Nanobody design against a DUF6176 family protein

The target is a DUF6176 family protein from Traorella massiliensis, possibly one domain of it. Its site spans strands (including E9, S11, F13, W64, T66 and T102), helices (V75, E76, H86, L87, W90 and Y91) and loops (I46, K74, E96 and D97), mixing aromatic surface with acidic groups.

Target sequence: MKGDHMKCECSRFRVIEGKSALVDEWLSFLNHHIKETSLTLVDEKIYVEAIFRERNDEGEFLYWFTLEDEGGQKVEESTSWIDQKHLEYWYACIDEDYSSMTLESEVLLIHPDVNL

Starting nanobody: QVQLQESGGGLVQAGGSLRLSCAASAAISSIFRVGWYRQAPGKERAAAAAAYSSGTTYAADSVKGRFTISRDNAKNTVYLQMNSLKPEDTAVYYCAAKKSVYSGDYYWGQGTQVTVSS

Co-folded model of the target and the binder:
């Protein structure tokens, strides 16, 4: 239970060309509402969610790191206003034409004082 | 694992219409995004249209107003109605499903040929 069945993944998504400013707004929105956004993770059974941003020769990318249990509610099923607004940004910013990727952790270390 | 099977392709004259079908092995009501992609000879595969579980749809600028995508959750099928077809629409059309928002994996059908003659 404590980490025995947890899934740790990192997925990469390309930002639609020209949408960098809207991504700035999106990430700012999430950061300004950290407490409320963190509460949405309960039903999703996500223990840690971190978003990273990269720019390179191929474009701009967002990386979604998650540590979660199985059986959580999908974000697209949420009635939370935070999740709904989050998904509006997703539709506007994420390039679904670009081939995404998902990586699973090979090694996952959690500090023993972190209570999951 | 989602298995997808396209049908409805064929030869049609410019200005004509075709309706493509994509039958899914899993309930499409639980699939975040089902899209139609096309690949013309010598070109990269690109999305033509997509339907999201929310009811939101997407259509590329080159097909807006001509192509309409729809879901039939009862039949686990996604349709692409293609009207006012042009020779430039000639391509292999693929159905692809993305199960959830954060999934990096797509499940692809085998493709169906659409040929639009002038």
């Amino acid at each position: 239970m404590k980490g025995d069945h947890m899934k740790c993944e990192c997925s990469r998504f390309r930002v639609i060309e020209g949408k960098s400013a809207l991504v700035d707004e999106w990430l700012s929105f999430l950061n300004h509402h950290i407490k409320e956004t963190s509460l949405t993770l309960v039903d999703e059974k996500i223990y840690v969610e971190a978003i990273f941003r990269e720019r390179n020769d191929e474009g701009e990318f967002l990386y979604w790191f998650t540590l979660e249990d199985e059986g959580g509610q999908k974000v697209e099923e949420s009635t939370s206003w935070i999740d709904q607004k989050h998904l509006e940004y997703w539709y506007a910013c994420i390039d679904e034409d670009y081939s995404s990727m998902t990586l699973e952790s090979e090694v996952l270390l959690i500090h023993p004082d972190v209570n999951l | 694992q989602v298995q997808l099977q396209e049908s409805g392709g064929g030869l049609v004259q410019a200005g004509g219409s075709l309706r493509l079908s994509c039958a899914a092995s899993a309930a499409i009501s639980s699939i975040f995004r089902v899209g139609w992609y096309r690949q013309a000879p010598g070109k990269e595969r690109a999305a033509a249209a997509a339907a999201y579980s929310s009811g939101t749809t997407y259509a590329a600028d080159s097909v807006k107003g001509r192509f309409t995508i729809s879901r039939d959750n009862a039949k686990n099928t996604v349709y692409l109605q293609m009207n006012s077809l042009k020779p430039e629409d000639t391509a292999v059309y693929y159905c692809a499903a993305k199960k959830s928002v954060y999934s990096g994996d797509y499940y692809w059908g085998q493709g169906t040929q659409v040929t639009v003659s002038s």

Numbering is sequential along each chain and follows no antibody scheme. All structures and effects on binding here are a model's predictions, and none has been measured. Edits are always in the nanobody, and each variant is compared with the baseline, the best design so far.

In the starting baseline, the nanobody's CDR3 lays V101 and Y102 against the target's hydrophobic side chains, while K98 and Y106 reach target E96. F32 in CDR1 and Y52 in CDR2 rest on target Y91.

S100W/S103N, both in CDR3, is predicted to be harmless but no improvement. The tryptophan lies against target K74 as the serine did, and N103 hydrogen-bonds to target T102, which S103 only grazed. Nanobody V101 loses contact with target V75, which may offset that gain. The baseline stays.

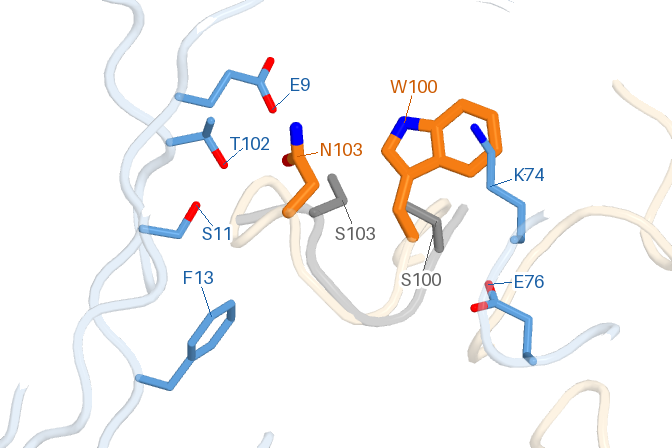
S103N and S100W near target E9, K74 and T102, with old side chains gray, new ones orange and target residues blue. These views use one predicted model apiece and draw its polar contacts as dashes; the discussion ignores those that don't recur across predictions.

V101K/Y102F/S103D/G104L is predicted to destabilize the complex greatly. This CDR3 variant has no reliable pose, so explanations rest on the old contacts. Lysine puts a charge where valine met target V75, L87 and W90, and phenylalanine lacks the hydroxyl that can bond to target H86. Either could be costly, as could the other edits.

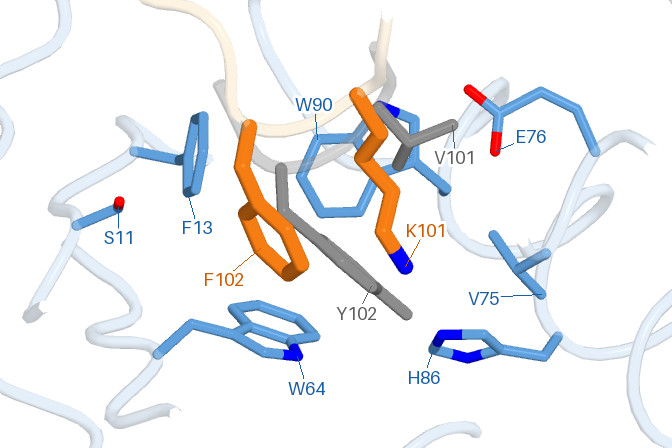
Y102F and V101K with target W64, V75, H86 and W90.

F32W/S54R/V101T/D105N is expected to hurt, and the model cannot place it with confidence. Threonine is shaped like valine but brings a hydroxyl into a hydrophobic contact. Larger side chains at 32 and 54 may also crowd target Y91, which F32 leaned on and S54 hydrogen-bonded to.

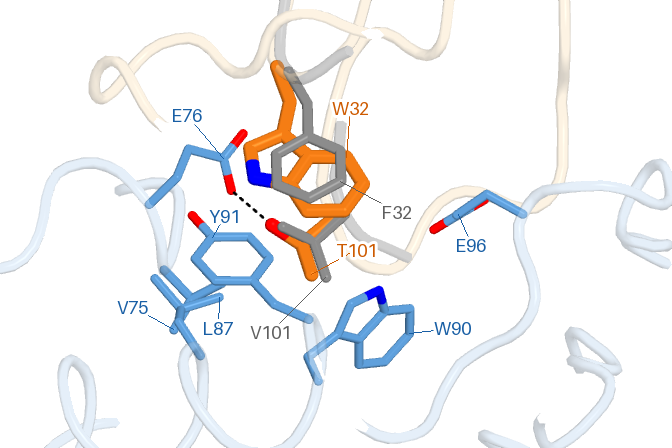
V101T and F32W with target V75, L87, W90 and Y91.

S30Y/Y102V is expected to be a much weaker binder, with no settled pose. S30 in CDR1 bonded to target K74 through its backbone, which tyrosine could in principle still do. The likelier loss is at 102, where valine is probably too short to span target W64 and W90 and cannot replace the bond to H86.

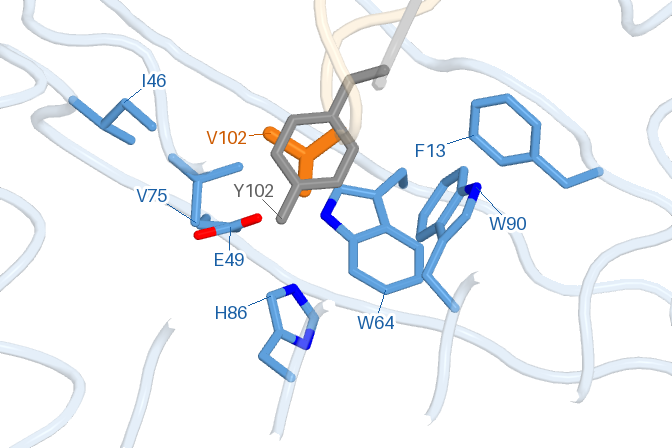
Y102V with target W64, V75, H86 and W90.

F32M/Y102R/D105L is inferior by the score, and its placement is uncertain. It removes the aromatic rings that met target Y91, W64 and W90, and arginine may be hard to bury where the tyrosine sat. D105 hardly reached target T102, so its contacts say little about the leucine.

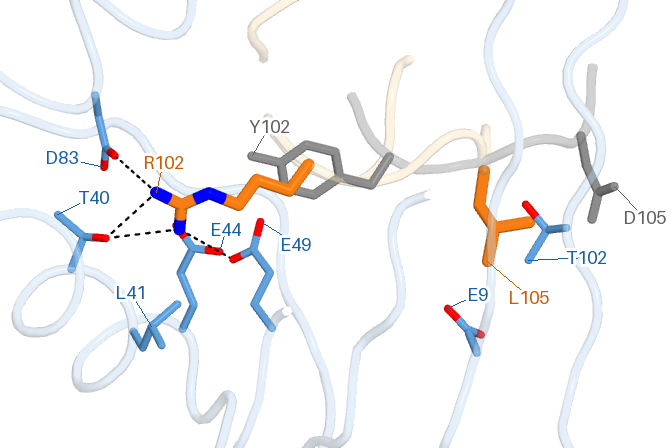
Y102R and D105L with target E9, E49 and T102.

S100W/V101I/S103N/D105N is predicted to stabilize the complex greatly and becomes the baseline. W100 now lies on target T66 and E68, away from K74, and I101 sits against target V75 and W90. N103 hydrogen-bonds to target E9 and T102, and N105 to the backbone of T102. Nanobody Y102 trades target V75 for contacts that include E49 and T66. S100W/S103N alone made no difference, so the gain needs V101I, D105N or both. A slightly larger hydrophobe and one less negative charge near an acidic surface may help seat the loop.

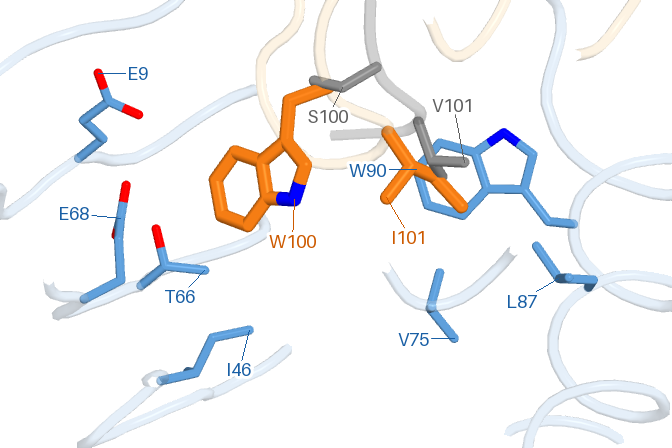
V101I and S100W with target T66, E68, V75 and W90.

R33Y/Y52N/N103Y/G104V is predicted to be very harmful, leaving no dependable pose. It removes a positive charge beside target E96, a ring on target Y91 and the amide that bonded to target E9 and T102. G104 also lay close enough for backbone bonds to target S11 and T102, where a branched valine may not fit.

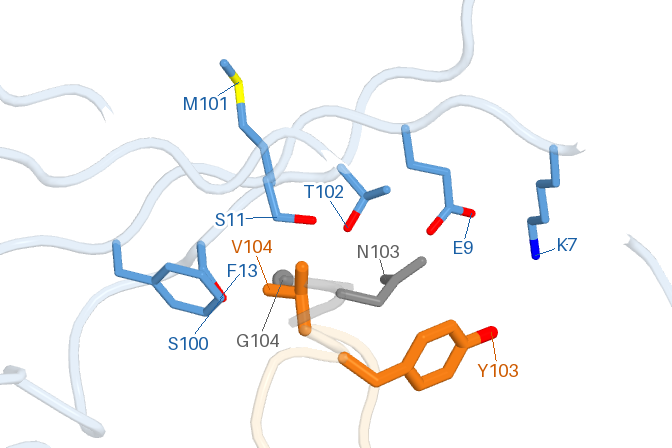
G104V and N103Y with target E9, S11, F13 and T102.

S30P/Y52V/Y102W is far inferior by the score, and the model finds no convincing arrangement. Y102 was surrounded by target I46, E49, W64, T66 and W90 and bonded to H86, so tryptophan may be the wrong shape despite being aromatic. Proline also constrains the CDR1 backbone near target K74, and valine offers target Y91 less surface.

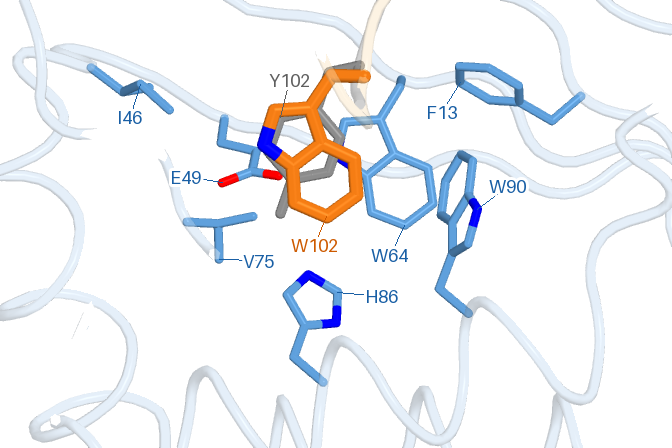
Y102W with target I46, E49, W64, H86 and W90.

S30R/G104L is expected to hurt badly, again without a trustworthy pose. Leucine probably needs more room than exists where G104 met the target strands at S11 and T102. Arginine at 30 would also bring like charge near target K74, and the two effects cannot be separated.

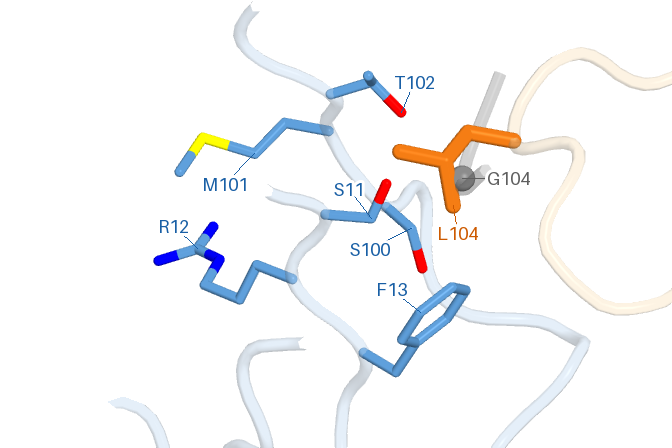
G104L with target S11, F13, M101 and T102.

I31E/R33N, in CDR1, is predicted to destabilize the complex substantially. Position 31 makes no lasting contact before or after. N33 bonds to target E76, whereas R33 rested on E96, and the nanobody shifts. Its framework E44 and R45 form salt bridges with target R14 and D97, but E44 also approaches the like charge of target D95. Nanobody F32 leaves target Y91, and the framework's backbone-mediated bonds to target E96 and D97 disappear. The new polar contacts apparently do not repay these losses.

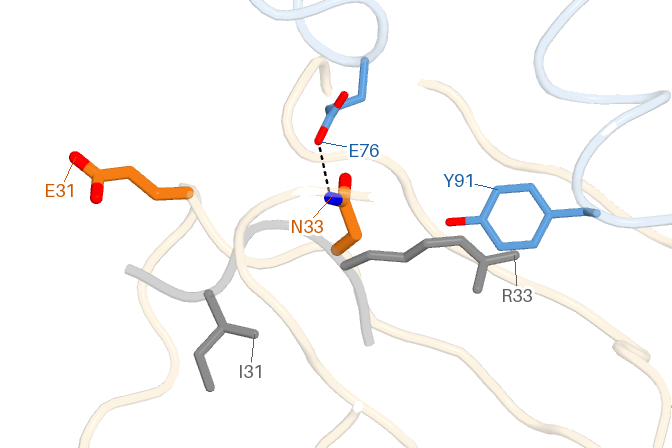
R33N and I31E near target E76 and Y91, with the old nanobody laid onto the new pose.

S54A/I101K/Y102L/Y106H is expected to be a far weaker binder, and no pose is well supported. It places a charge against target V75 and W90 and removes the neighboring tyrosine's ring and hydroxyl, which plausibly disrupts the hydrophobic center. The hydroxyls that bonded from 54 to target Y91 and from 106 to target E96 go too.

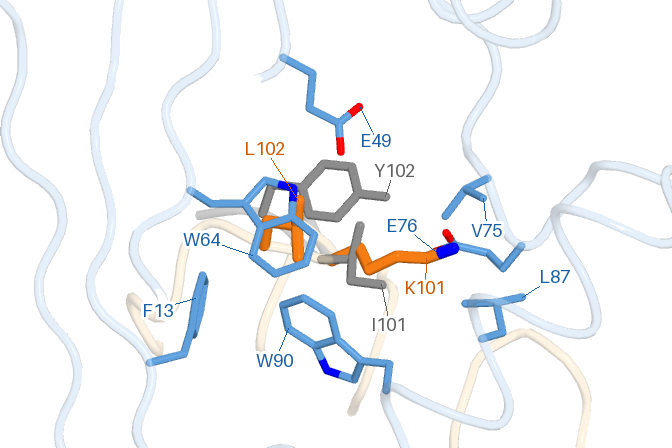
Y102L and I101K with target W64, V75 and W90, the variant laid onto the earlier design's pose.

Y58E/G104A is predicted to be helpful, and both edits are carried forward. Position 58 in CDR2 has no persistent target contact in either form. A104 keeps the backbone bond to target T102, gives up the one to S11, and fits against target F13, S100 and M101. A methyl group may fill a space too small for valine or leucine, though Y58E could contribute indirectly. Nanobody R33 gains a salt bridge and Y37 a hydrogen bond with target D97, as the earlier backbone-mediated bonds of Y37 and A47 are lost.

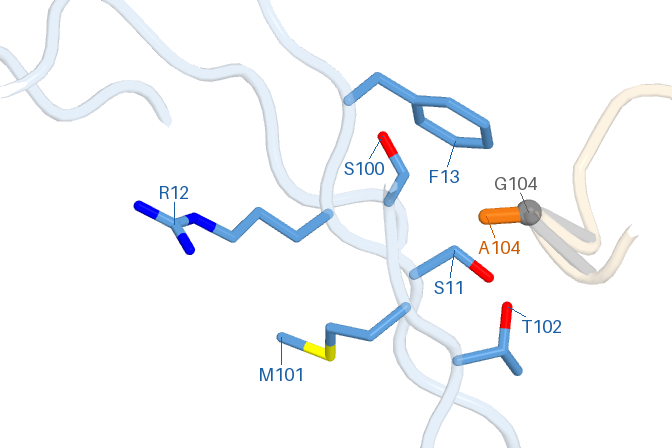
G104A with target F13, S100, M101 and T102.

I28V/S54A/T56L is expected to help and becomes the baseline. Position 28 in CDR1 stays clear of the target. In CDR2, A54 gives up the hydrogen bond to target Y91 and only brushes it, while L56 lies on that ring as T56 did. Leucine may cover the aromatic face better, but the contacts do not clearly explain the gain.

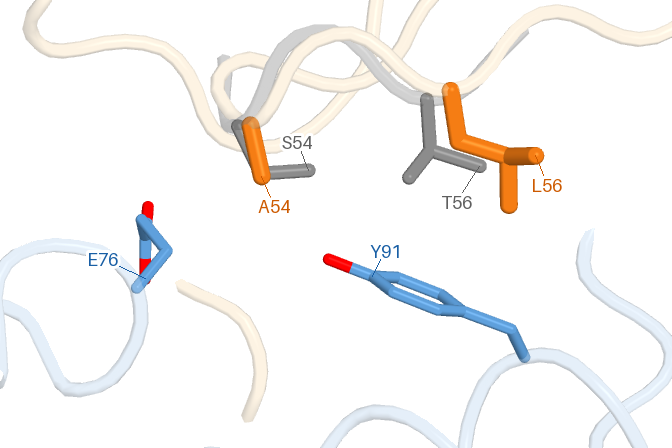
S54A and T56L near target E76 and Y91.

F32S/K98L/I101M is predicted to be very harmful, with no secure placement. Serine cannot cover target E76, W90 and Y91 as F32 did, and leucine cannot keep the salt bridge from K98 to target E96. Methionine remains hydrophobic but may fit target V75 and W90 less snugly than isoleucine.

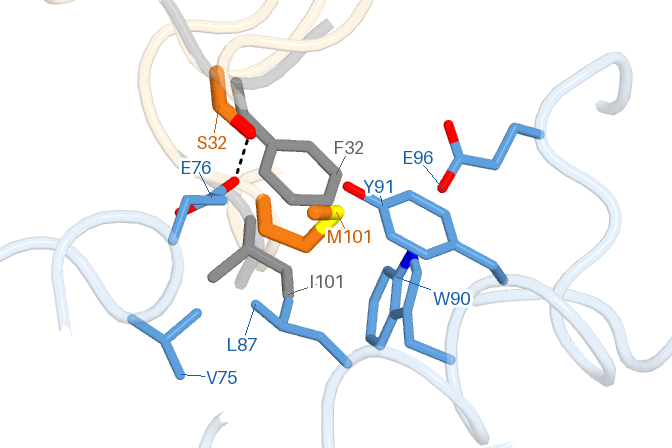
I101M and F32S with target V75, E76, W90 and Y91.

R33Y/K98R/K99L/Y106I is expected to be a weaker binder. R98 preserves the salt bridge to target E96, and position 99 skims target K74 either way. Y33 still touches target E96 but loses the salt bridge to D97, and I106 cannot hydrogen-bond to E96. Nanobody Y37 and A47 also lose their packing on target D97. A looser hold on this acidic loop probably outweighs small gains along the target strands.

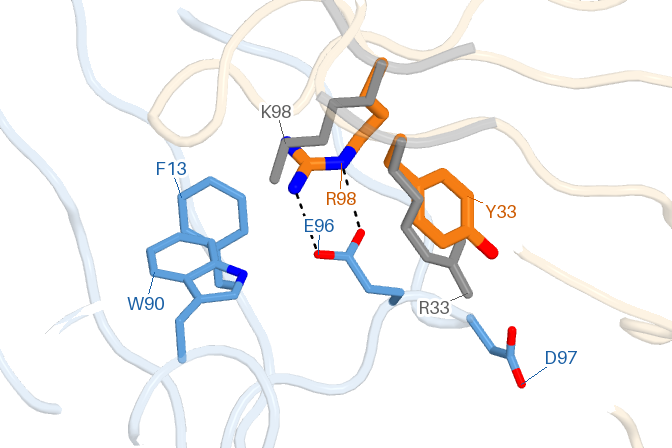
K98R and R33Y with target W90, E96 and D97.

L56F/K98F/N103S is predicted to destabilize the complex severely, and its pose is unresolved. Phenylalanine at 98 removes the charge paired with target E96, and serine is probably too short to bond to both target E9 and T102. How F56 would sit on target Y91 is unknown.

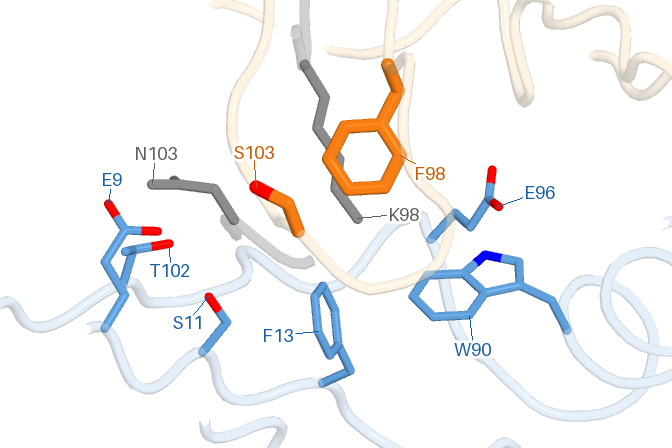
N103S and K98F with target E9, E96 and T102.

K98Y/N103Y is much inferior by the score and cannot be placed reliably. Tyrosine can hydrogen-bond, but it supplies neither lysine's charge for target E96 nor asparagine's compact amide for target E9 and T102. The rings may also crowd these polar sites.

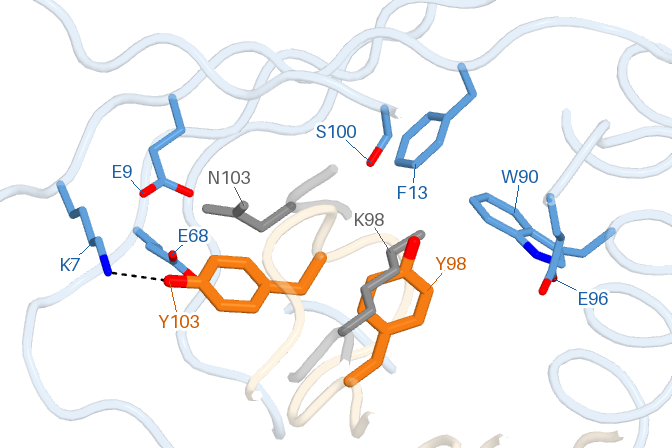
N103Y and K98Y with target E9, F13 and E96.

I101V/A104G is expected to hurt greatly, with no firm pose. Each edit restores a starting residue and removes just one carbon, from beside target V75 and W90 or from beside target F13 and M101. Glycine was tolerated while I101 was present, which suggests that the isoleucine matters, though neither edit is tested alone.

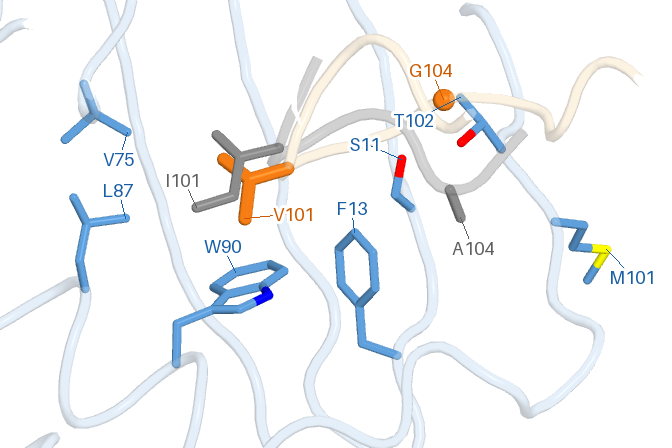
A104G and I101V with target F13, V75, W90 and M101, the variant laid onto the earlier design's pose.

The best design overall carries I28V/S54A/T56L/Y58E/S100W/V101I/S103N/G104A/D105N. It is expected to be a much stronger binder than the start, and its interface is predicted with confidence.

Final nanobody: QVQLQESGGGLVQAGGSLRLSCAASAAVSSIFRVGWYRQAPGKERAAAAAAYSAGLTEAADSVKGRFTISRDNAKNTVYLQMNSLKPEDTAVYYCAAKKWIYNANYYWGQGTQVTVSS

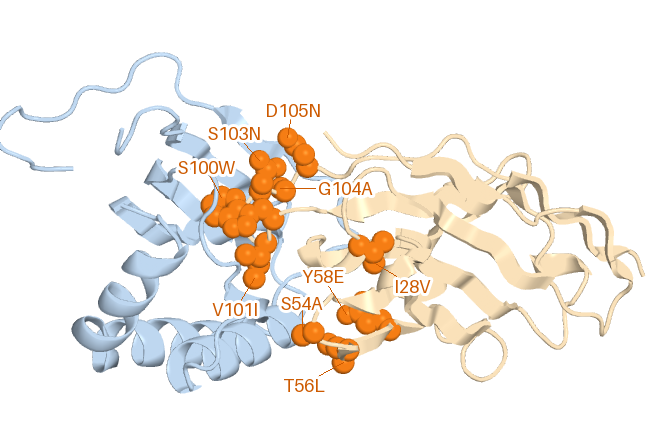
The whole final complex, with the target pale blue, the nanobody pale orange and side chains that differ from the start as orange spheres.

For this target, the predictions favor a closely fitted CDR3. They favor isoleucine at nanobody position 101 against target V75 and W90, and tyrosine at 102 among target I46, W64 and W90, bonded to H86. Around these, they favor tryptophan at 100 over target T66 and E68, a small amide at 103 for target E9 and T102, and alanine at 104 against target F13. Asparagine at 105 belongs to the same favored set.

On the flanks, the predictions favor positive charges at nanobody positions 33 and 98 and hydrogen-bonding tyrosines at 37 and 106, facing target E96 and D97. Target Y91 is best covered by the nanobody's F32, Y52 and L56. The changes to avoid are polar or charged residues at 101, replacement of Y102, anything as bulky as valine at 104, and loss of the charges at 33 and 98. Since edits always came in groups, these preferences are inferences from recurring patterns.